# Reading a nanobody interface on Dole_2298

Our target was Dole_2298, a UPF0102 family protein from Desulfosudis oleivorans. The site we will look at comprised a helical stretch and the strand and loop residues beside it.

The target sequence: MLNQRQQYGRQGEQAAERFLKKEGYTIVCRNYRTPVGEIDIIAKDKTTLAFVEVKARRTESYGSPRLSITKDKQRKITRAALWYLKDTGQAGARARFDVVIVQGRDNSVELIRNAFDANLAAS

The starting nanobody, numbered sequentially along its chain: QLQLVESGGGLVQAGGSMRLSCAASGFSVYSEVGWHRQAPGKQRELVAKILLTIITYDDSVKGRFTISRDNTKNTVYLQMNSLKVEDTAVYYCAAEDMLPDSDKVYWGQGTQVTVSS

Backbone model:
């Protein structure tokens, strides 16, 4: 049996997946894990690979600033995406990073396309 | 140790074009390579970067500059069109291996670009 935190995270990812499908994405992989990082959802938006981070919010904050992914997290997502592209022989594929924000109370969903660039240590 | 050599800088009139080259001793396919510039009295800023097919431009150069990469020559190019006086700067090439992650950023020595009115 999943604990409450695992059930909440699973529900958020399922809501994100349903929303992405409704938006025309094809789901390729869920919970892709590598030695260098992980990706919550890998999907295709037409011919473009989208590496999707799902963020679940448990509070109802008014006027919240645009949610950002920390620099460290962006770096891990980028490395995991490179691992996927290498492992699947898709170094030439068009790719981007998307974020899905899921409100925990009502599972409303916000999709942010191109939420961040490949964010590496270079200044 | 990766070595980067910039070339192609010089003097050009406003509205002109110039192509910068960054030659490396060897780029990994999974290296991110970027161009940065530093104008007198200003902070160094990103101009453009490329990792596989993922390209980023600073808003001030979008539509005028194009970054490209030729892995067979271990070279990254910055094609600069419609140059403005405010593009005057020292341009630096930088590279970082992403797989495996080295946390090392290699910098070239820079090449001067001067745009005259």
């Amino acid at each position: 049996m999943l604990n409450q935190r695992q059930q909440y995270g699973r529900q958020g990812e399922q809501a994100a997946e349903r929303f992405l499908k409704k938006e025309g994405y094809t789901i390729v992989c869920r919970n892709y894990r590598t030695p260098v990082g992980e990706i919550d959802i890998i999907a295709k938006d037409k011919t473009t690979l989208a590496f999707v981070e799902v963020k679940a919010r448990r509070t109802e904050s008014y006027g919240s600033p645009r949610l950002s992914i920390t620099k460290d997290k962006q770096r891990k997502i980028t490395r995991a995406a490179l691992w996927y592209l290498k492992d699947t022989g898709q170094a030439g594929a068009r790719a981007r990073f998307d974020v899905v924000i899921v409100q925990g109370r009502d599972n409303s969903v916000e999709l942010i396309r191109n939420a961040f660039d490949a964010n590496l240590a270079a200044s | 140790q990766l070595q980067l050599v910039e070339s192609g800088g010089g003097l050009v009139q406003a509205g002109g074009s110039m192509r910068l080259s960054c030659a490396a001793s060897g780029f990994s396919v999974y290296s991110e390579v970027g161009w940065h510039r530093q104008a007198p009295g200003k902070q160094r800023e990103l101009v453009a970067k490329i990792l596989l097919t993922i390209i980023t431009y600073d808003d001030s150069v979008k539509g005028r500059f194009t970054i490209s990469r030729d892995n067979t020559k271990n070279t990254v190019y910055l094609q600069m069109n419609s140059l403005k006086v405010e593009d005057t700067a020292v341009y630096y090439c930088a590279a970082e291996d992403m797989l495996p992650d080295s946390d090392k950023v290699y910098w070239g020595q820079g090449t001067q670009v001067t745009v005259s009115s």

Every structure and every effect on binding here came from computational prediction, and none was measured. Each variant was built on the running best, initially the starting nanobody, which could not be placed reliably on the target.

## 1. Tyr30Asp/Glu32Phe/Asp101Glu

The binder with Tyr30Asp/Glu32Phe/Asp101Glu was predicted to bind less avidly than the start. An aromatic ring and an acid traded places in CDR1, and a CDR3 acid grew longer. With neither design reliably placed, contacts could not explain the loss.

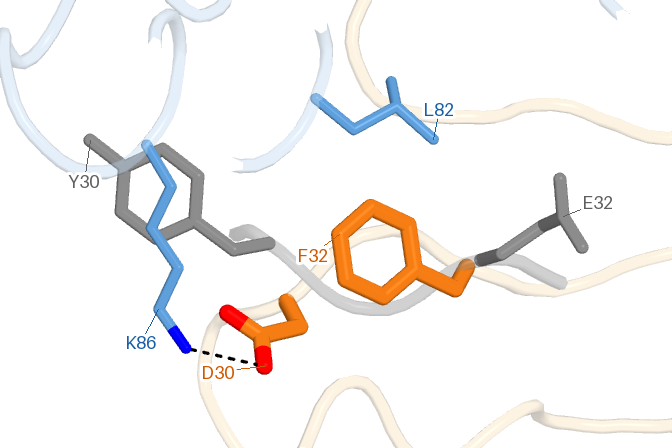
Tyr30Asp/Glu32Phe with target Leu82 and Lys86, the old binder laid onto the new pose, with old side chains gray, new ones orange and target residues blue. In every panel, a dashed line is a polar contact in that particular model; the text goes by what most predictions agree on, which may be fewer bonds.

## 2. Lys49Ala/Leu52Arg/Glu96Tyr

The Lys49Ala/Leu52Arg/Glu96Tyr variant was set against the running best, and its computed binding was inferior. Positive charge moved within CDR2 and a CDR3 acid became aromatic, while the pose stayed uncertain.

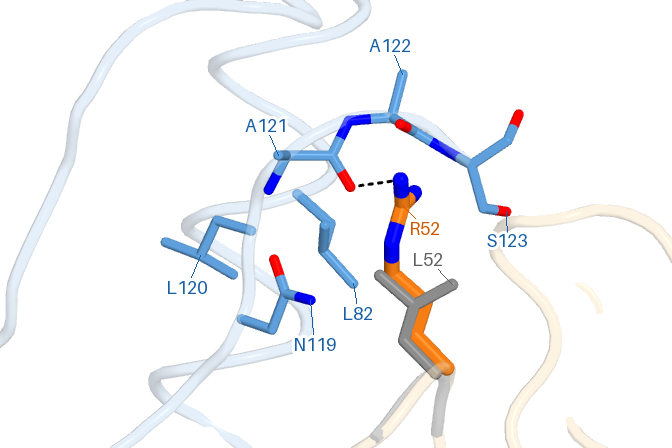
Leu52Arg with target Leu82 and Asn119 through Ser123, the old binder laid onto the new pose.

## 3. Glu32Asp/Glu96Met/Asp103Glu

With Glu32Asp/Glu96Met/Asp103Glu, binding was expected to be poorer. Two acids changed length and position 96 turned hydrophobic, without yielding dependable contacts.

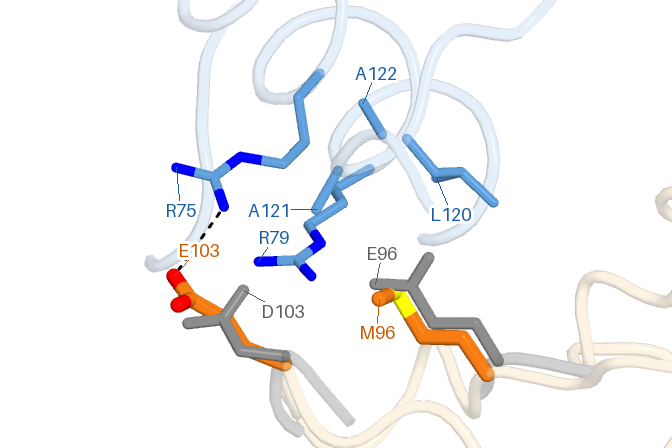
Glu96Met/Asp103Glu with target Arg75, Arg79 and Leu120.

## 4. Thr53Gln/Glu96Asp/Met98Asp

The binder carrying Thr53Gln/Glu96Asp/Met98Asp was modelled as binding less avidly. CDR2 gained an amide and CDR3 became more acidic, but its placement remained unresolved.

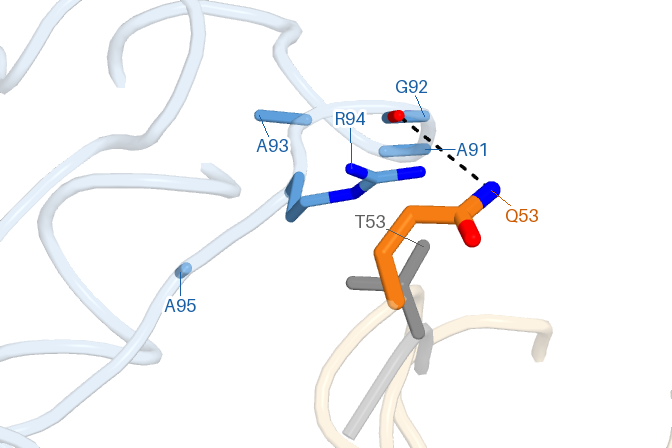
Thr53Gln with target Ala91 through Ala95.

## 5. Thr53Asn/Val105Asn

Against the running best, Thr53Asn/Val105Asn gave inferior predicted binding. Two beta-branched side chains became amides, again with no trustworthy geometry to interpret.

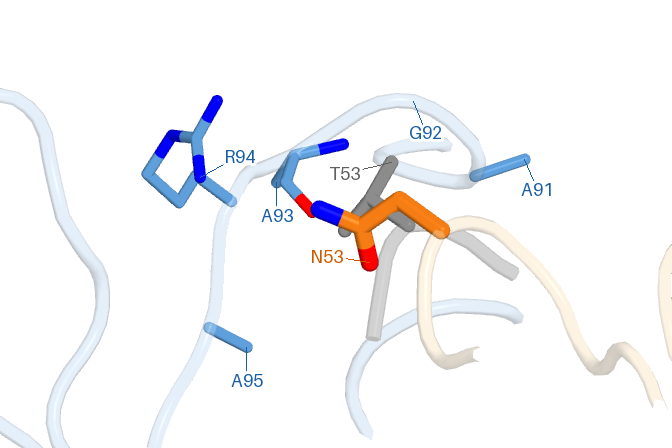
Thr53Asn with target Ala91 through Ala95.

## 6. Glu32Val/Leu51Ile/Thr56His

With Glu32Val/Leu51Ile/Thr56His, the prediction was for poorer binding. CDR1 lost a charge and two CDR2 side chains changed shape, leaving the orientation undecided.

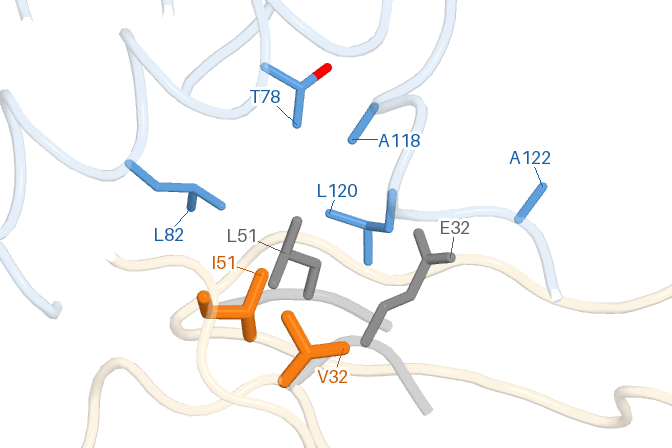
Glu32Val/Leu51Ile with target Leu82, Ala118 and Leu120.

## 7. Thr56Tyr/Glu96Asp/Asp103Trp

The binder with Thr56Tyr/Glu96Asp/Asp103Trp was expected to bind less avidly. Large aromatics can bury considerable surface, but this pair brought no settled interface.

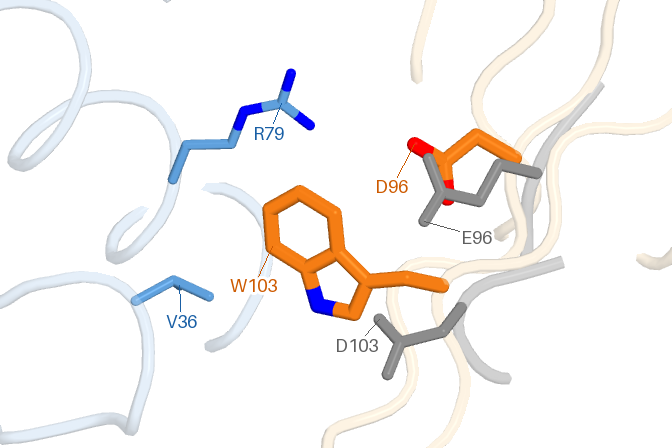
Glu96Asp/Asp103Trp with target Val36 and Arg79, the old binder laid onto the new pose.

## 8. Tyr30Phe/Thr56Tyr

Compared with the running best, Tyr30Phe/Thr56Tyr had inferior computed binding. Position 30 lost a hydroxyl and position 56 gained a ring, with no reliable contacts for either.

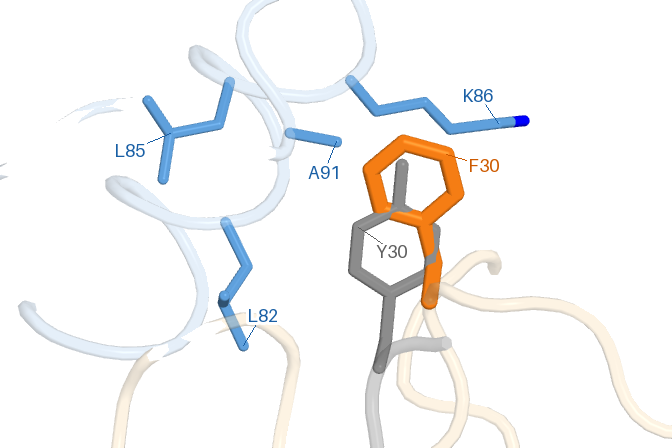
Tyr30Phe with target Leu82, Leu85, Lys86 and Ala91.

## 9. Tyr30Ile/Thr53Trp/Asp101Gln

With Tyr30Ile/Thr53Trp/Asp101Gln, binding was predicted to be comparable. Shifting aromatic bulk from CDR1 to CDR2 and neutralizing an acid left the pose uncertain, and the start remained the running best.

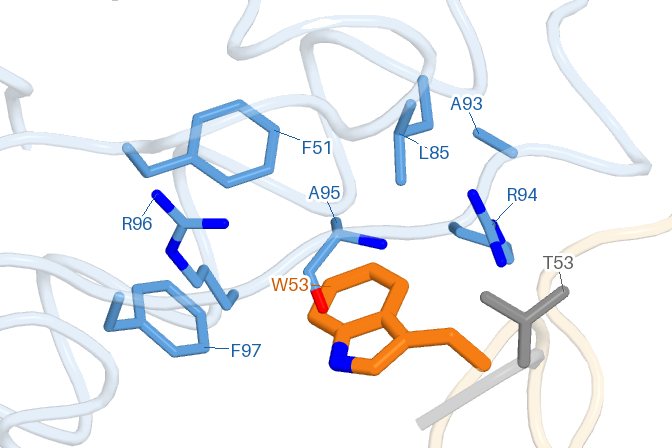
Thr53Trp with target Phe51, Leu85 and Ala93 through Phe97.

## 10. Tyr30Thr/Leu52Phe/Asp103Phe

The binder carrying Tyr30Thr/Leu52Phe/Asp103Phe was predicted to bind less avidly. CDR1 lost a ring while the other loops each gained one, and no dependable pose offered a reason.

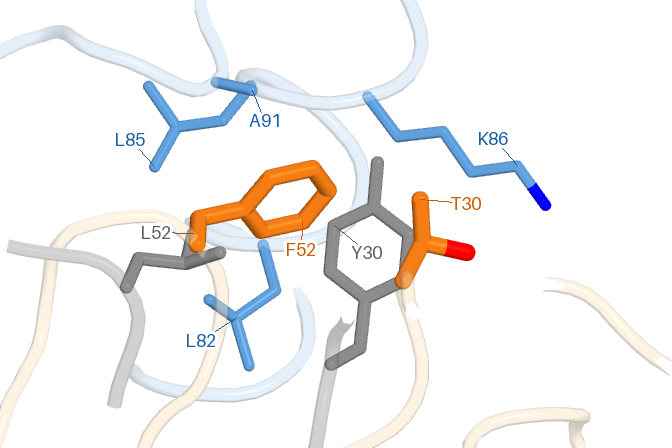
Tyr30Thr/Leu52Phe with target Leu82, Leu85, Lys86 and Ala91.

## 11. Ile54Met/Glu96His

Set against the running best, Ile54Met/Glu96His showed far superior computed binding and was carried forward. Now we had a well-defined interface. Binder Met54 nestled against target Ala95, Phe97 and Ala118. Binder His96 lay against target Leu120 and Ala121 and hydrogen-bonded to that leucine's backbone.

Flexible methionine may have reached this hydrophobic patch more easily than branched isoleucine, and histidine may have suited nonpolar neighbors better than an acid. Because they arrived together, we cannot credit either alone.

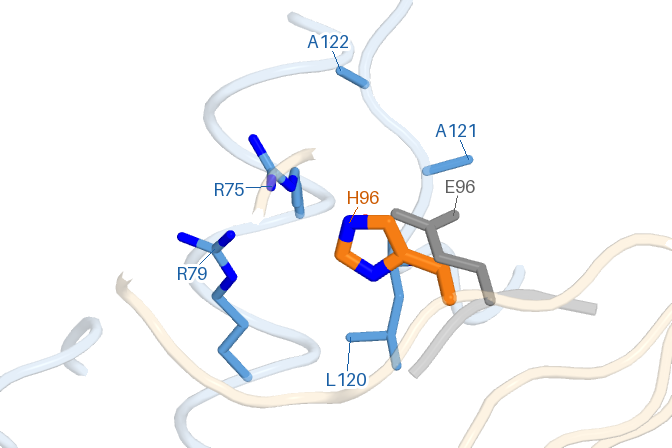
Glu96His with target Arg75, Arg79, Leu120 and Ala121.

## 12. Tyr30Phe/His96Glu/Pro100Ser

With Tyr30Phe/His96Glu/Pro100Ser, binding was expected to be poorer. Binder Phe30 kept tyrosine's contacts with target Lys86 and Ala91. The restored Glu96 still touched target Leu120, and formed a salt bridge to target Arg79 and a hydrogen bond to the target's Ala121 backbone. Binder Ser100 exchanged proline's contact with target Val36 for a backbone hydrogen bond with target Arg79.

Elsewhere, some packing was gained, but binder Lys49 lost its hydrogen bond to target Asn119 and binder Leu51 left target Leu120. Those losses may have outweighed the new polar contacts.

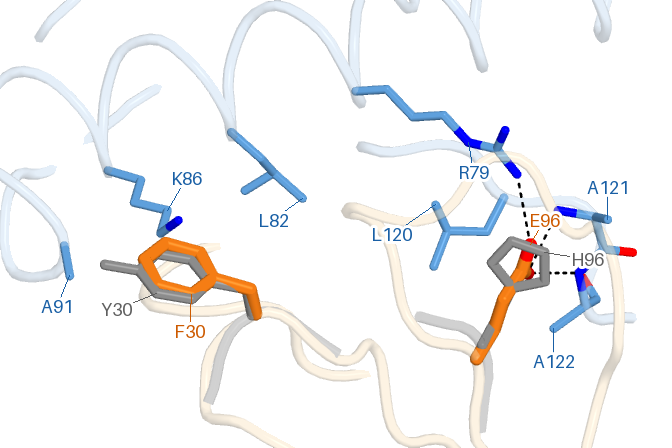
Tyr30Phe/His96Glu with target Arg79, Lys86, Leu120 and Ala121.

## 13. Asp97Tyr/Asp103Gln

The binder with Asp97Tyr/Asp103Gln was modelled as binding less avidly. Its Asp97 had only grazed target Leu120, whereas its Asp103 had formed salt bridges with target Arg75 and Arg79. Neither replacement held a steady contact. Neutral glutamine cannot balance an arginine's charge, so the lost pairing seemed the likelier cause, though it was not isolated.

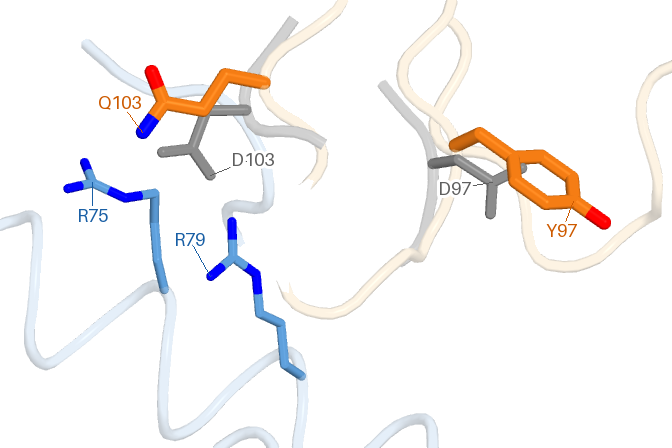
Asp97Tyr/Asp103Gln with target Arg75 and Arg79.

## 14. Glu32Phe/Leu52Ile/Thr53Ile

Against the running best, Glu32Phe/Leu52Ile/Thr53Ile had far inferior predicted binding, and the defined pose disappeared. Binder Glu32 and Thr53 had hydrogen-bonded to the target backbone at Leu120 and Ala93, respectively, while binder Leu52 had rested on target Leu82, Leu85 and Ala91. Removing two polar side chains and moving a branch point may have disturbed several supports at once.

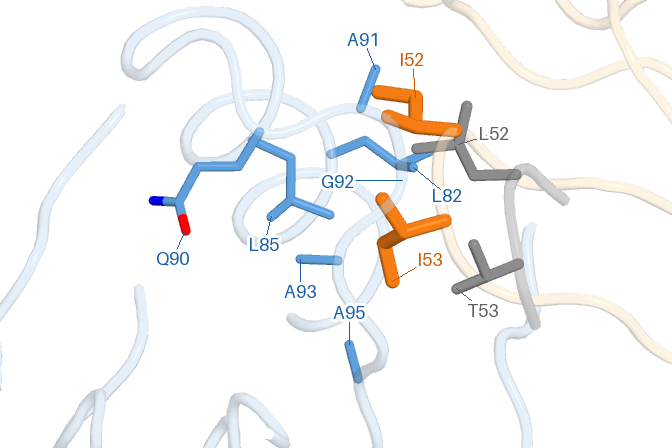
Leu52Ile/Thr53Ile with target Leu82, Leu85 and Ala91 through Ala93.

## 15. Tyr30Trp/Leu51Phe/Ser102Asn

With Tyr30Trp/Leu51Phe/Ser102Asn, binding was predicted to be far poorer, and the placement became unreliable. Binder Tyr30 had leaned on target Lys86 and Ala91, and binder Leu51 on target Leu82 and Leu120. Binder Ser102 had merely brushed target Arg75 and Arg79. Crowding by the two larger side chains was one plausible explanation.

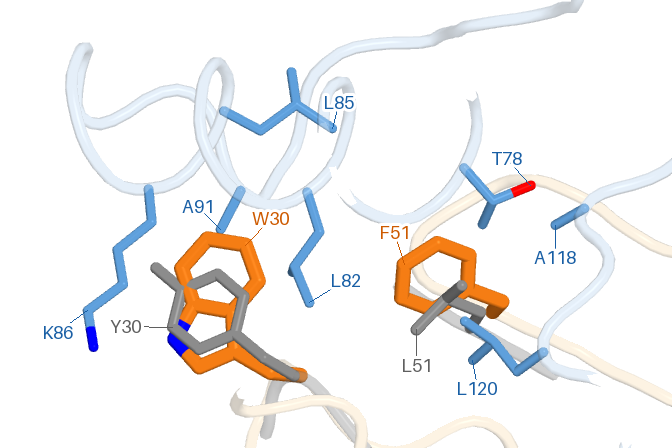
Tyr30Trp/Leu51Phe with target Leu82, Lys86, Ala91 and Leu120.

## 16. Leu51Ile/Leu52Met/His96Ile

The binder carrying Leu51Ile/Leu52Met/His96Ile was expected to bind more avidly and became the running best. Its Ile51 stayed on target Leu82 but exchanged target Leu120 for Ala118. Its Met52 retained target Leu82, Leu85 and Ala91, and its unchanged Tyr30 picked up target Leu85.

Binder Ile96 still covered target Leu120 and Ala121, without histidine's hydrogen bond. That bond was therefore dispensable in this combination, perhaps because the three nonpolar side chains fitted the surface better.

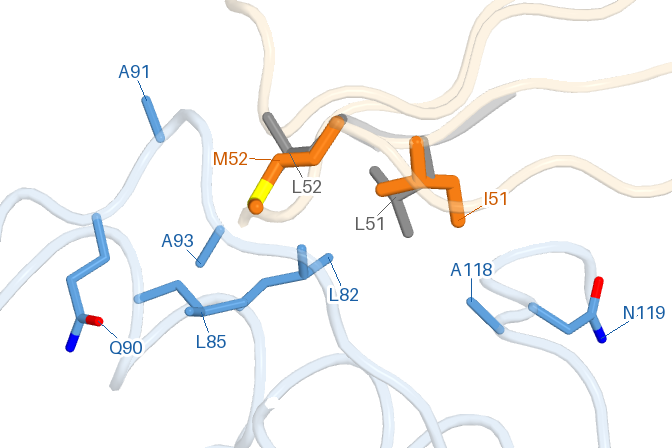
Leu51Ile/Leu52Met with target Leu82, Leu85, Ala91 and Ala118.

## 17. Tyr30Gln/Leu99Asp

Compared with the running best, Tyr30Gln/Leu99Asp had superior computed binding, and both mutations were kept. Binder Gln30 gave up tyrosine's contacts with target Leu85 and Ala91, stayed against target Lys86, and hydrogen-bonded to the backbone of target Leu82.

Binder Asp99, like the leucine before it, only skimmed target Arg79, although opposite charges can attract at a distance. Binder Met98 and Pro100 gained packing against that arginine, with Met98 also reaching target Leu120, while binder Ser102 lost its backbone hydrogen bond to the arginine. Either mutation could have driven the gain.

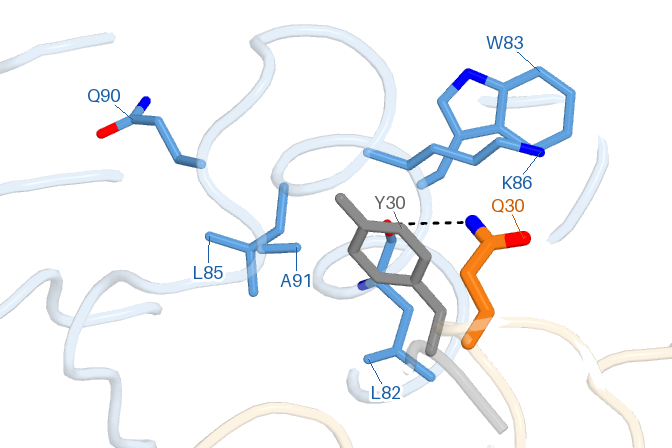
Tyr30Gln with target Leu82, Trp83, Leu85 and Lys86.

## 18. Glu32Phe/Lys49Leu

With Glu32Phe/Lys49Leu, binding was expected to be far poorer, and no reliable pose remained. Binder Glu32 had hydrogen-bonded to the backbone of target Leu120, and binder Lys49 to target Asn119 and the backbone of target Ala118. Neither new side chain could make such bonds, suggesting that this target loop needed polar partners as well as hydrophobic cover.

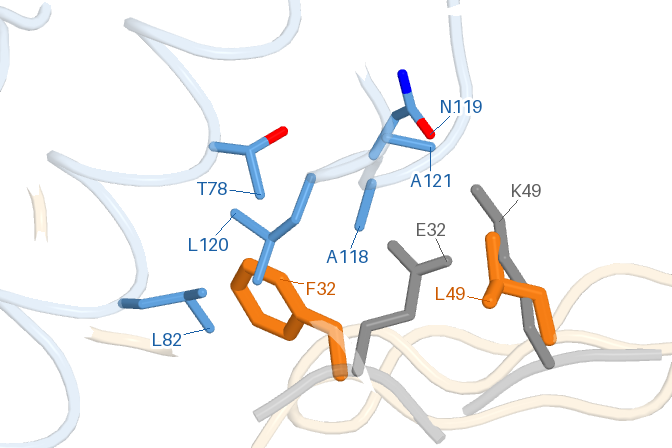
Glu32Phe/Lys49Leu with target Ala118 through Ala121, the variant laid onto the earlier design's pose.

## 19. Ile51Val/Thr53Asn

The binder with Ile51Val/Thr53Asn was predicted to bind far less avidly. Its smaller Val51 touched target Ala118 and Leu120 but lost target Leu82. Its Asn53 only grazed target Ala91 through Ala93, where threonine had packed and hydrogen-bonded to the backbone.

Binder Met52 also shifted from target Ala91 toward Phe97 and Ala118, binder Gln30 lost its hydrogen bond, and binder Thr56 left target Asp117. Two modest substitutions had apparently unsettled the wider interface.

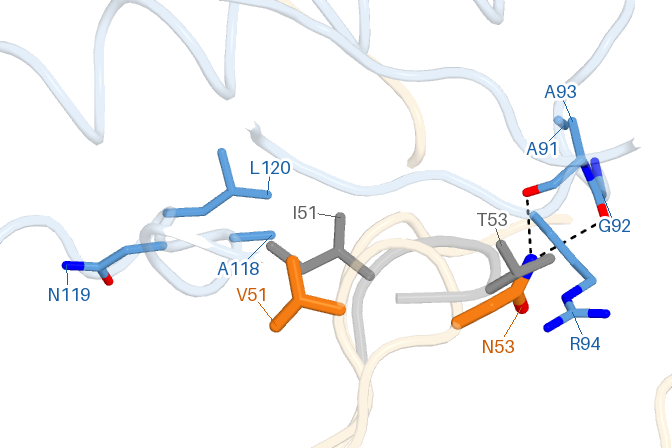
Ile51Val/Thr53Asn with target Ala91 through Arg94 and Ala118 through Leu120.

## What this target wanted

The overall best was variant 17, predicted to bind far better than the start through a confidently modelled interface. Relative to the start, it carried Tyr30Gln/Leu51Ile/Leu52Met/Ile54Met/Glu96Ile/Leu99Asp.

Its sequence: QLQLVESGGGLVQAGGSMRLSCAASGFSVQSEVGWHRQAPGKQRELVAKIIMTMITYDDSVKGRFTISRDNTKNTVYLQMNSLKVEDTAVYYCAAIDMDPDSDKVYWGQGTQVTVSS

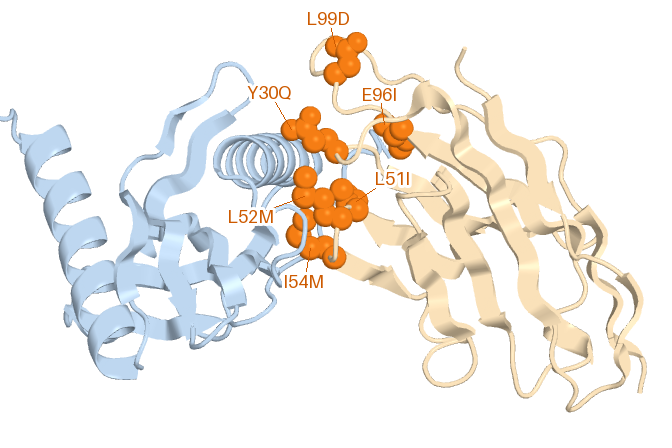
The whole final complex, with the target pale blue, the binder pale orange and side chains that differ from the start as orange spheres.

The predictions favored an aliphatic core. Binder Ile51 and Met52 shared target Leu82, binder Met54 covered target Ala95, Phe97 and Ala118, and binder Ile96 and Met98 shared target Leu120. Binder Pro100 added packing on target Val36 and Arg79.

Around that core, they favored polar partners for the target backbone: binder Gln30, Glu32, Lys49 and Thr53, bonded to target Leu82, Leu120, Ala118 and Ala93, respectively. They also favored an acid at binder position 103, facing target Arg75.

Because mutations always came in groups, the cautions remain inferences. In the binder, the predictions argued against hydrophobic replacements at 32 and 49, extra aromatic bulk at 30 and 51, shrinking 51, replacing Thr53, and neutralizing Asp103.